Q: The target is a YdhG-like domain-containing protein from a Gracilibacteria bacterium: MQTPQTIQDYISQFPQDIQIILENIKKLISETNPQLTQSINYGIPTFKHKGKNFVHFGAFKDHIGFFPGPKTIEKFKSDLQDFKISKGTIQFSLDKKIPYDLIQKIVDYKNKEEAK

The starting minibinder is: SREELLELLKKEARAYAEDMIKDMKKDGGDIEEINELIVHAEDMVKNFKDNPVPKELFQISLDIYRKAKEKLLQ

Structure prediction before any mutation:
Amino acid sequence: MQTPQTIQDYISQFPQDIQIILENIKKLISETNPQLTQSINYGIPTFKHKGKNFVHFGAFKDHIGFFPGPKTIEKFKSDLQDFKISKGTIQFSLDKKIPYDLIQKIVDYKNKEEAK
Amino acid sequence: SREELLELLKKEARAYAEDMIKDMKKDGGDIEEINELIVHAEDMVKNFKDNPVPKELFQISLDIYRKAKEKLLQ
């Protein structure tokens, strides 16, 4: 299943340890705001708010990719010094503990900014 | 089928990019807003260099944003 139709279908294609991480991230985002909707956009897990892409995430060979967008990355730059980042992307290495508390902070911030 | 799903995803990527440009123009957006769309799409193409489907879909959006920027500069 190379092109999944749902986030559940996407997650199901990975090993169990990766599925647990992806489910935790999915649950964390979903619980932040019940108005967020789940989707597959660009072939990857996506949450939308009011029809606009809110965040994407996915599994890579050696990391989880988290894609909250450039404005959000810039806001959190001081908290991200220990991670590999690009303008719109954070990499969470699979050989280290996934920082769910940091992910929660980022999602909370982005949710608050979109409520304005 | 896989081909039918991929074509649907391509249509969705085009429609999303066109809607973003439409919203930008409606809000009085300028070159800086479209530059932000381009930077994001370029980053995503790079991040998915080894994942052909997301890479191609973000490339479609990137091409649309670049064409919109060219029209603004003429």

A: All structures and binding outcomes here are computed predictions, not measurements.

Q: How do the binder changes Y16Q and F48M together affect the bound state?

A: They are predicted to destabilise it greatly. Y16, in helix 1, rests against target N53 and hydrogen-bonds to its backbone, while F48, in helix 2, nestles among target I44, F60 and F67. The candidate has no reliable pose. Losing aromatic packing may be the cause, but neither change is isolated.

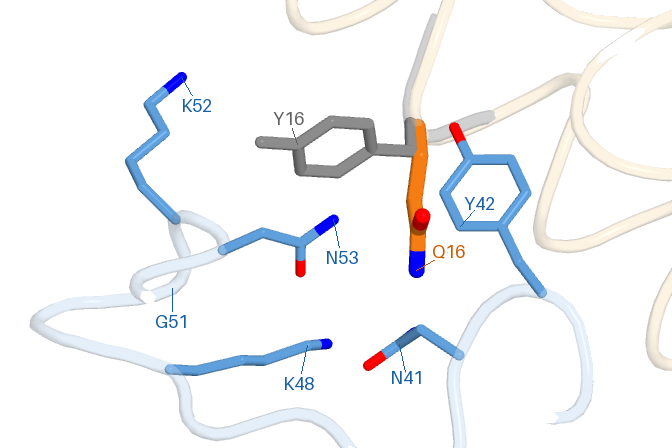
Y16Q overlaid on the earlier pose near target Y42, K52 and N53, with the old side chain gray, the new one orange and target residues blue. Dashes in these pictures mark polar contacts in a single prediction; the description keeps to bonds found in a majority of the models.

Q: Should I worry that E36Y might wreck binding?

A: Binding is predicted to worsen, yes. E36, in helix 2, only grazes target K71. Tyrosine meets target F60, F67 and T89 and hydrogen-bonds to H63 and Q91, but in a different pose that is apparently less favourable.

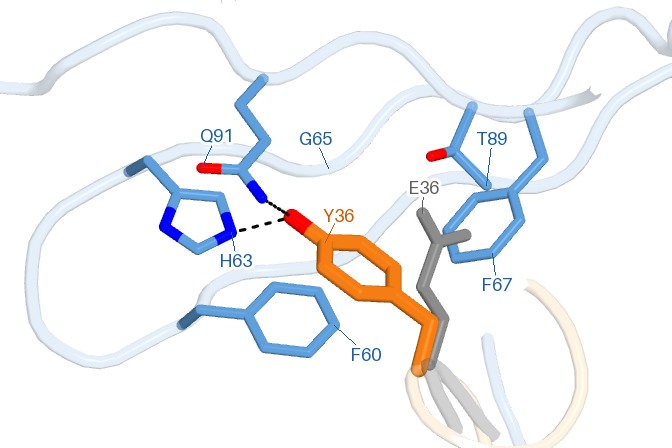
E36Y near target F60, H63, F67 and Q91, with the old binder overlaid on the new pose.

Q: Does the A13G candidate hold onto the target as well as before?

A: No, its predicted hold is far weaker. A13, in helix 1, touches target Y42, and with glycine no dependable pose emerges. Removing the methyl group may cost both that contact and helix stability.

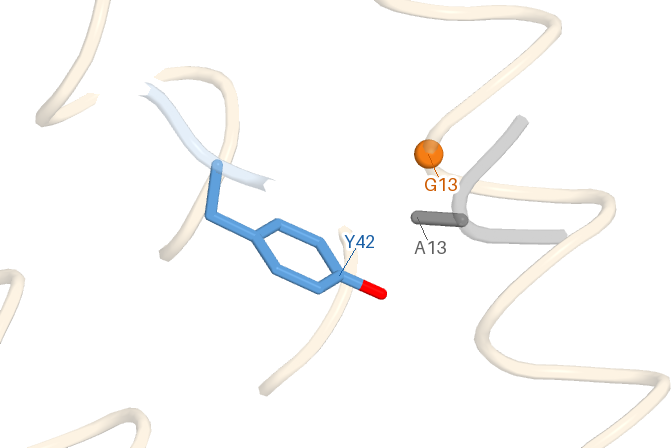
A13G beside target Y42.

Q: What does L57F do to the bound state?

A: The modelled complex is strongly destabilised. L57, in helix 3, also lies against target Y42. The candidate cannot be placed with confidence; perhaps the ring is too bulky for the space leucine fills.

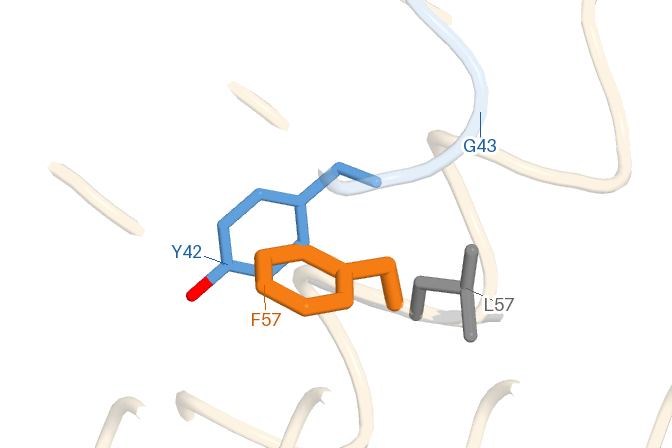
L57F overlaid on the earlier pose near target Y42 and G43.

Q: Is F48Y a threat to binding?

A: Yes, predicted binding is far worse, with no convincing pose. Tyrosine adds only a hydroxyl, but burying it among the hydrophobic target residues I44, F60 and F67 is probably costly.

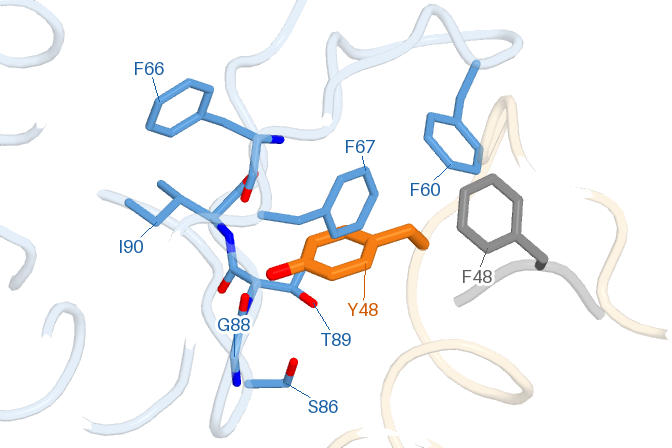
F48Y overlaid on the earlier pose near target F60, F67 and T89.

Q: With K26A, does the binder hold on as well?

A: Yes, it is predicted to hold better, so K26A enters the working design. Neither residue at this helix 1 position makes lasting contact with the target. Binder Y16 gains packing against target Y42, so the benefit may be indirect.

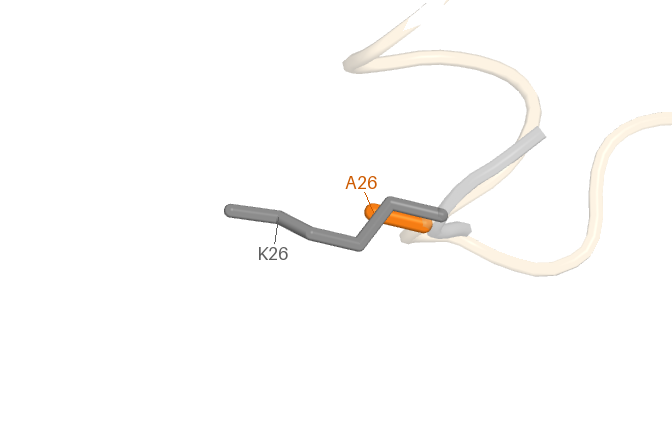
K26A, with no target residue near enough to draw.

Q: How would you characterise the impact of R2E?

A: The bound state is predicted to be much less stable. R2, at the start of helix 1, has no persistent target partner, yet glutamate leaves the pose uncertain. The contacts don't explain this.

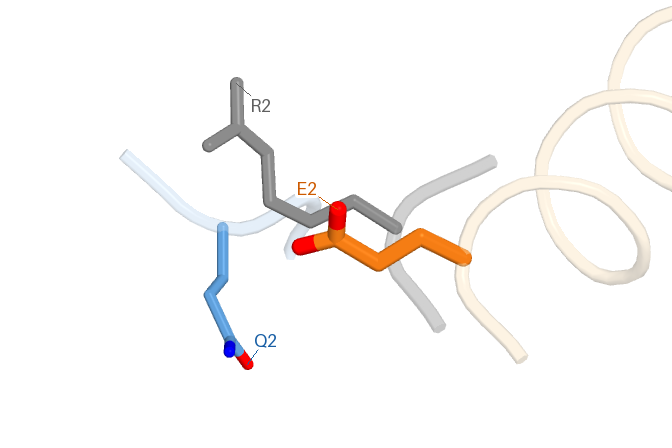
R2E near target Q2.

Q: Should I be concerned about Y16F with N47Q?

A: Yes, binding is expected to weaken sharply, and no trustworthy pose remains. Phenylalanine lacks the hydroxyl that Y16 can offer the backbone of target N53. Glutamine lengthens a helix 2 side chain that touches target F67 and hydrogen-bonds to T89. Either change could be responsible.

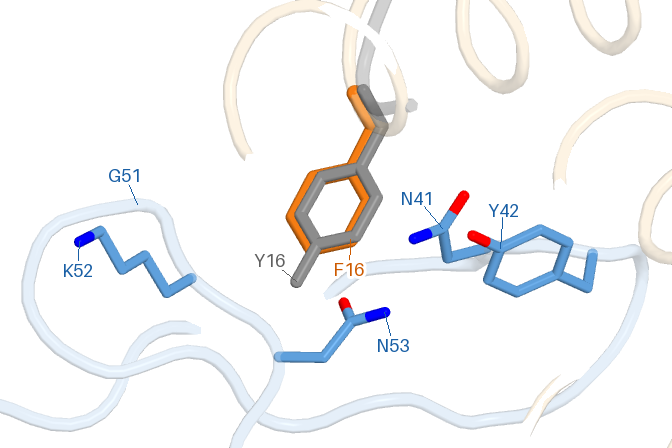
Y16F near target Y42, K52 and N53.

Q: Does a candidate with H40F and N47T keep its grip?

A: Yes, its predicted grip improves, and both changes join the working design. In helix 2, H40 reaches only target P70, whereas phenylalanine spans H56, F67, G69, P70 and G88. T47 keeps the hydrogen bond to target T89 and the contact with F67, and adds F60. Fuller nonpolar packing plausibly helps, though neither change can be credited alone.

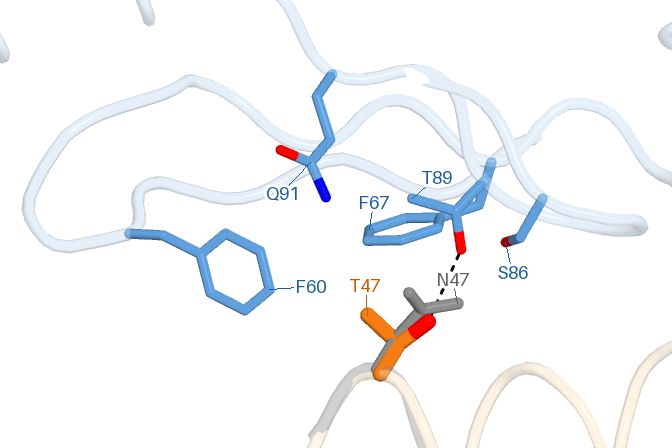
N47T near target F60, F67 and T89.

Q: What is the effect of pairing R2E with E36Y?

A: The computed complex is greatly destabilised. In the working design, R2 now hydrogen-bonds to target Q2, and E36 lies against target P70 and K71, bonding to the latter's backbone. Both lose those partners, and tyrosine turns to target N53, H56 and G69 as the pose shifts.

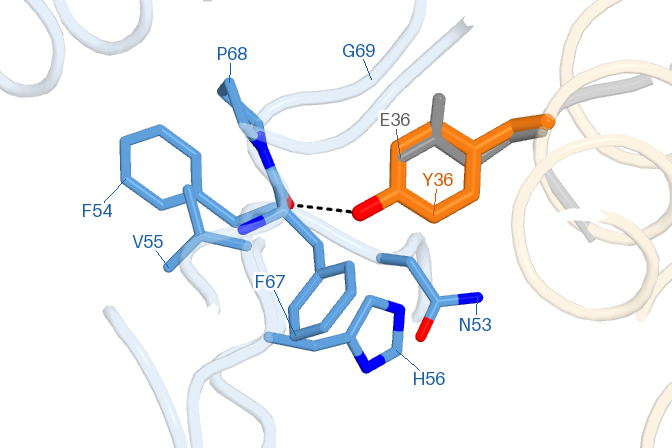
E36Y near target N53, H56 and G69, with the old binder overlaid on the new pose.

Q: Is E36Y alone a risk to the current working design?

A: Yes, predicted binding falls steeply even without R2E. Tyrosine hydrogen-bonds to target H56, but the binder shifts: its L5 and L9 leave target T3, and its Y16 leaves target K52. The new contacts seem not to repay those losses.

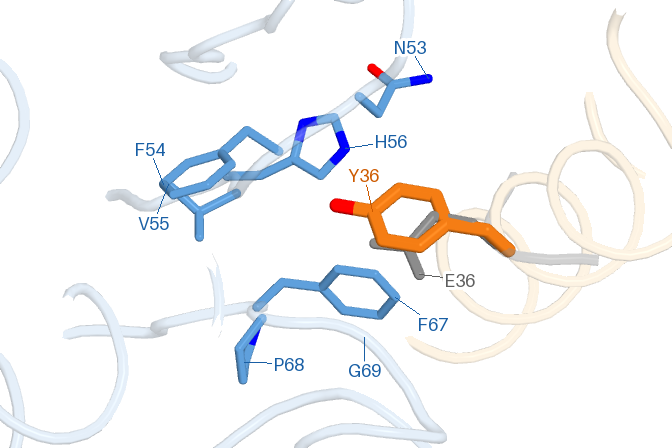
E36Y near target H56, F67 and G69, with the old binder overlaid on the new pose.

Q: Is the hold as good with Y16Q and F48I?

A: No, it is expected to be much poorer. In a shifted pose, Q16 trades target K52 and N53 for N41 and backbone hydrogen bonds to I40 and Y42. Binder I48 retains target F60 but loses I44 and F67, suggesting it underfills that patch. Both changes may contribute.

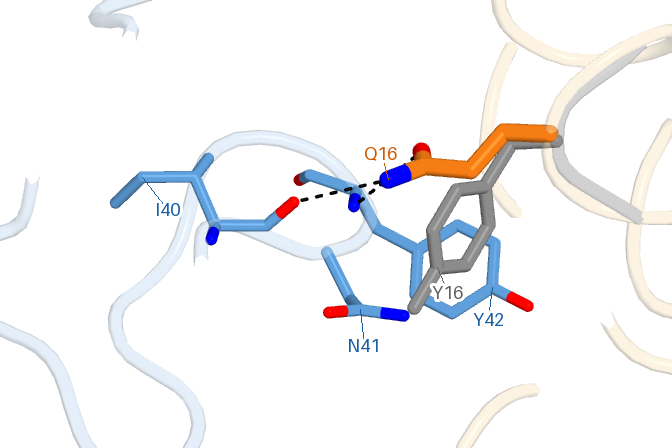
Y16Q near target I40, N41 and Y42, with the old binder overlaid on the new pose.

Q: How does the bound state respond to M20A plus E36Y?

A: It is predicted to be destabilised. Alanine removes M20's helix 1 contact with target K52, and tyrosine again bonds to target H56 in a displaced pose. The contacts leave unclear why the setback is smaller than with E36Y alone.

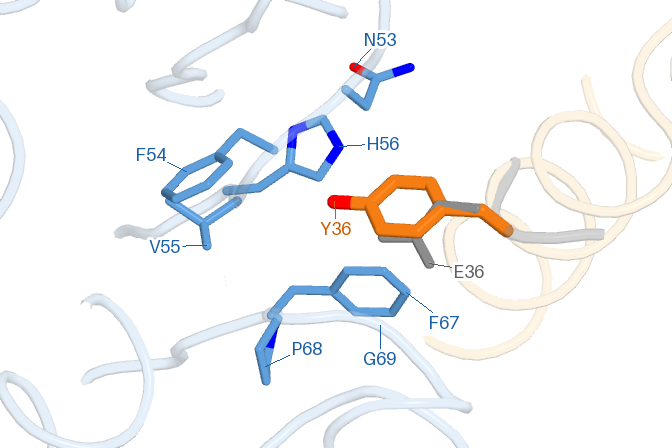
E36Y near target N53, H56 and F67, with the old binder overlaid on the new pose.

Q: Should L37R worry me?

A: No, it is predicted to enhance binding, and the working design takes it up. Neither side chain at this helix 2 position steadily touches the target, and binder S61 loses its packing against target Y42. Arginine may suit an exposed site, but the contacts don't account for the gain.

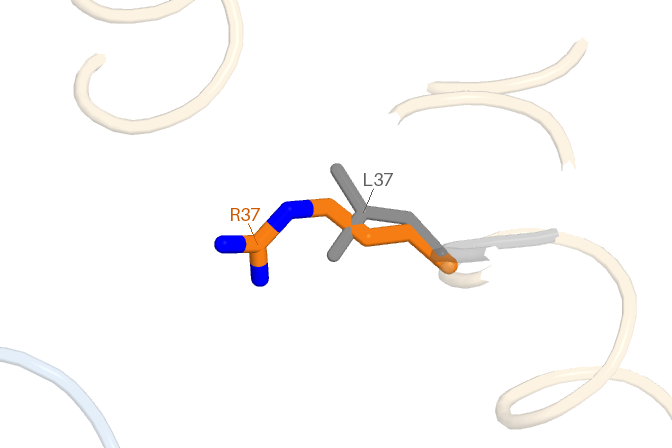
L37R, with no target residue near enough to draw.

Q: Does the D23E candidate hold on equally well?

A: Yes, about as well in the prediction, and the working design keeps D23. Both acids form a salt bridge from helix 1 to target K52, so the extra length appears to matter little.

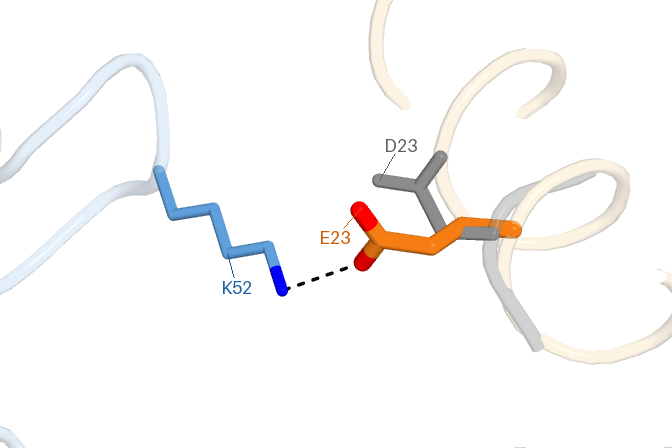
D23E beside target K52.

Q: What impact does P54I have on the bound state?

A: A large destabilisation is predicted. P54, in helix 3, sits against target I44, while isoleucine finds no stable partner, and binder L5 loses target T3 and Q5. Proline's rigid ring may set the local shape that this contact needs.

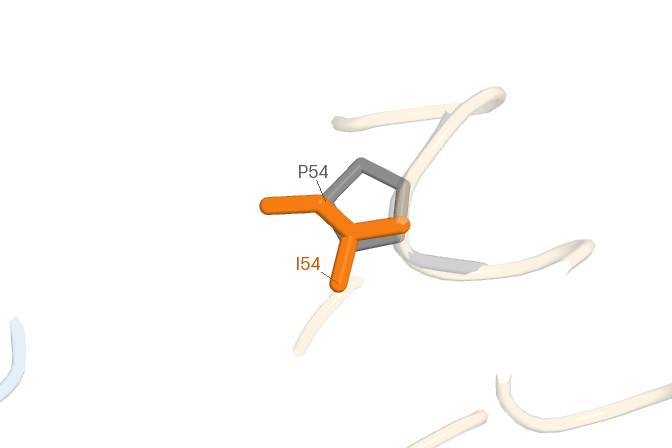
P54I, with the old binder overlaid on the new pose and no target residue near enough to draw.

Q: Which design comes out best overall?

A: The one carrying K26A, L37R, H40F and N47T, predicted to bind far better than the start, with a confidently modelled interface: SREELLELLKKEARAYAEDMIKDMKADGGDIEEINERIVFAEDMVKTFKDNPVPKELFQISLDIYRKAKEKLLQ

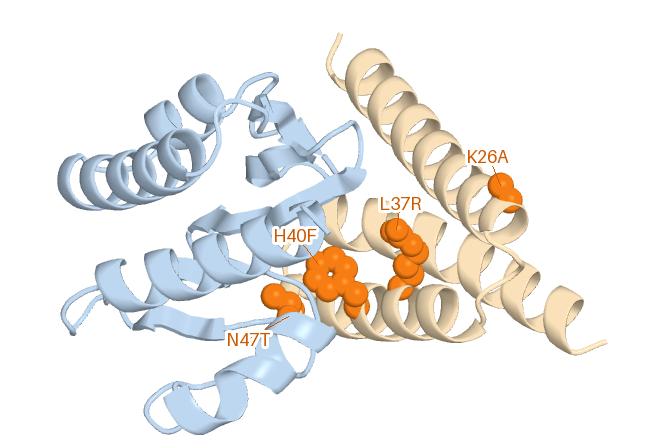
The final complex, with the target pale blue, the binder pale orange and side chains that differ from the start as orange spheres.

Q: What does this target want from a binder?

A: The predictions favour a hydrophobic centre on helix 2, with F40 against target F67 and P70, M44 against F67, and F48 among I44, F60 and F67. Beside it, short polar side chains supply hydrogen bonds: D43 to target S86, G88 and T89, and T47 to T89.

On helix 1, they favour leucines at 5 and 9 against target T3, tyrosine at 16 for target N53, and M20 plus an acid at 23 for target K52. On helix 3, P54, L57 and F58 cover target I44 and Y42, while S61 hydrogen-bonds to Y42. Binder A26 and R37 are preferred without direct contact.

They argue against glutamate at binder position 2, glycine at 13, tyrosine at 48, isoleucine at 54 and phenylalanine at 57, and against every tested pair that replaces Y16. They also disfavour tyrosine at 36, where extra local contacts come with a displaced binder.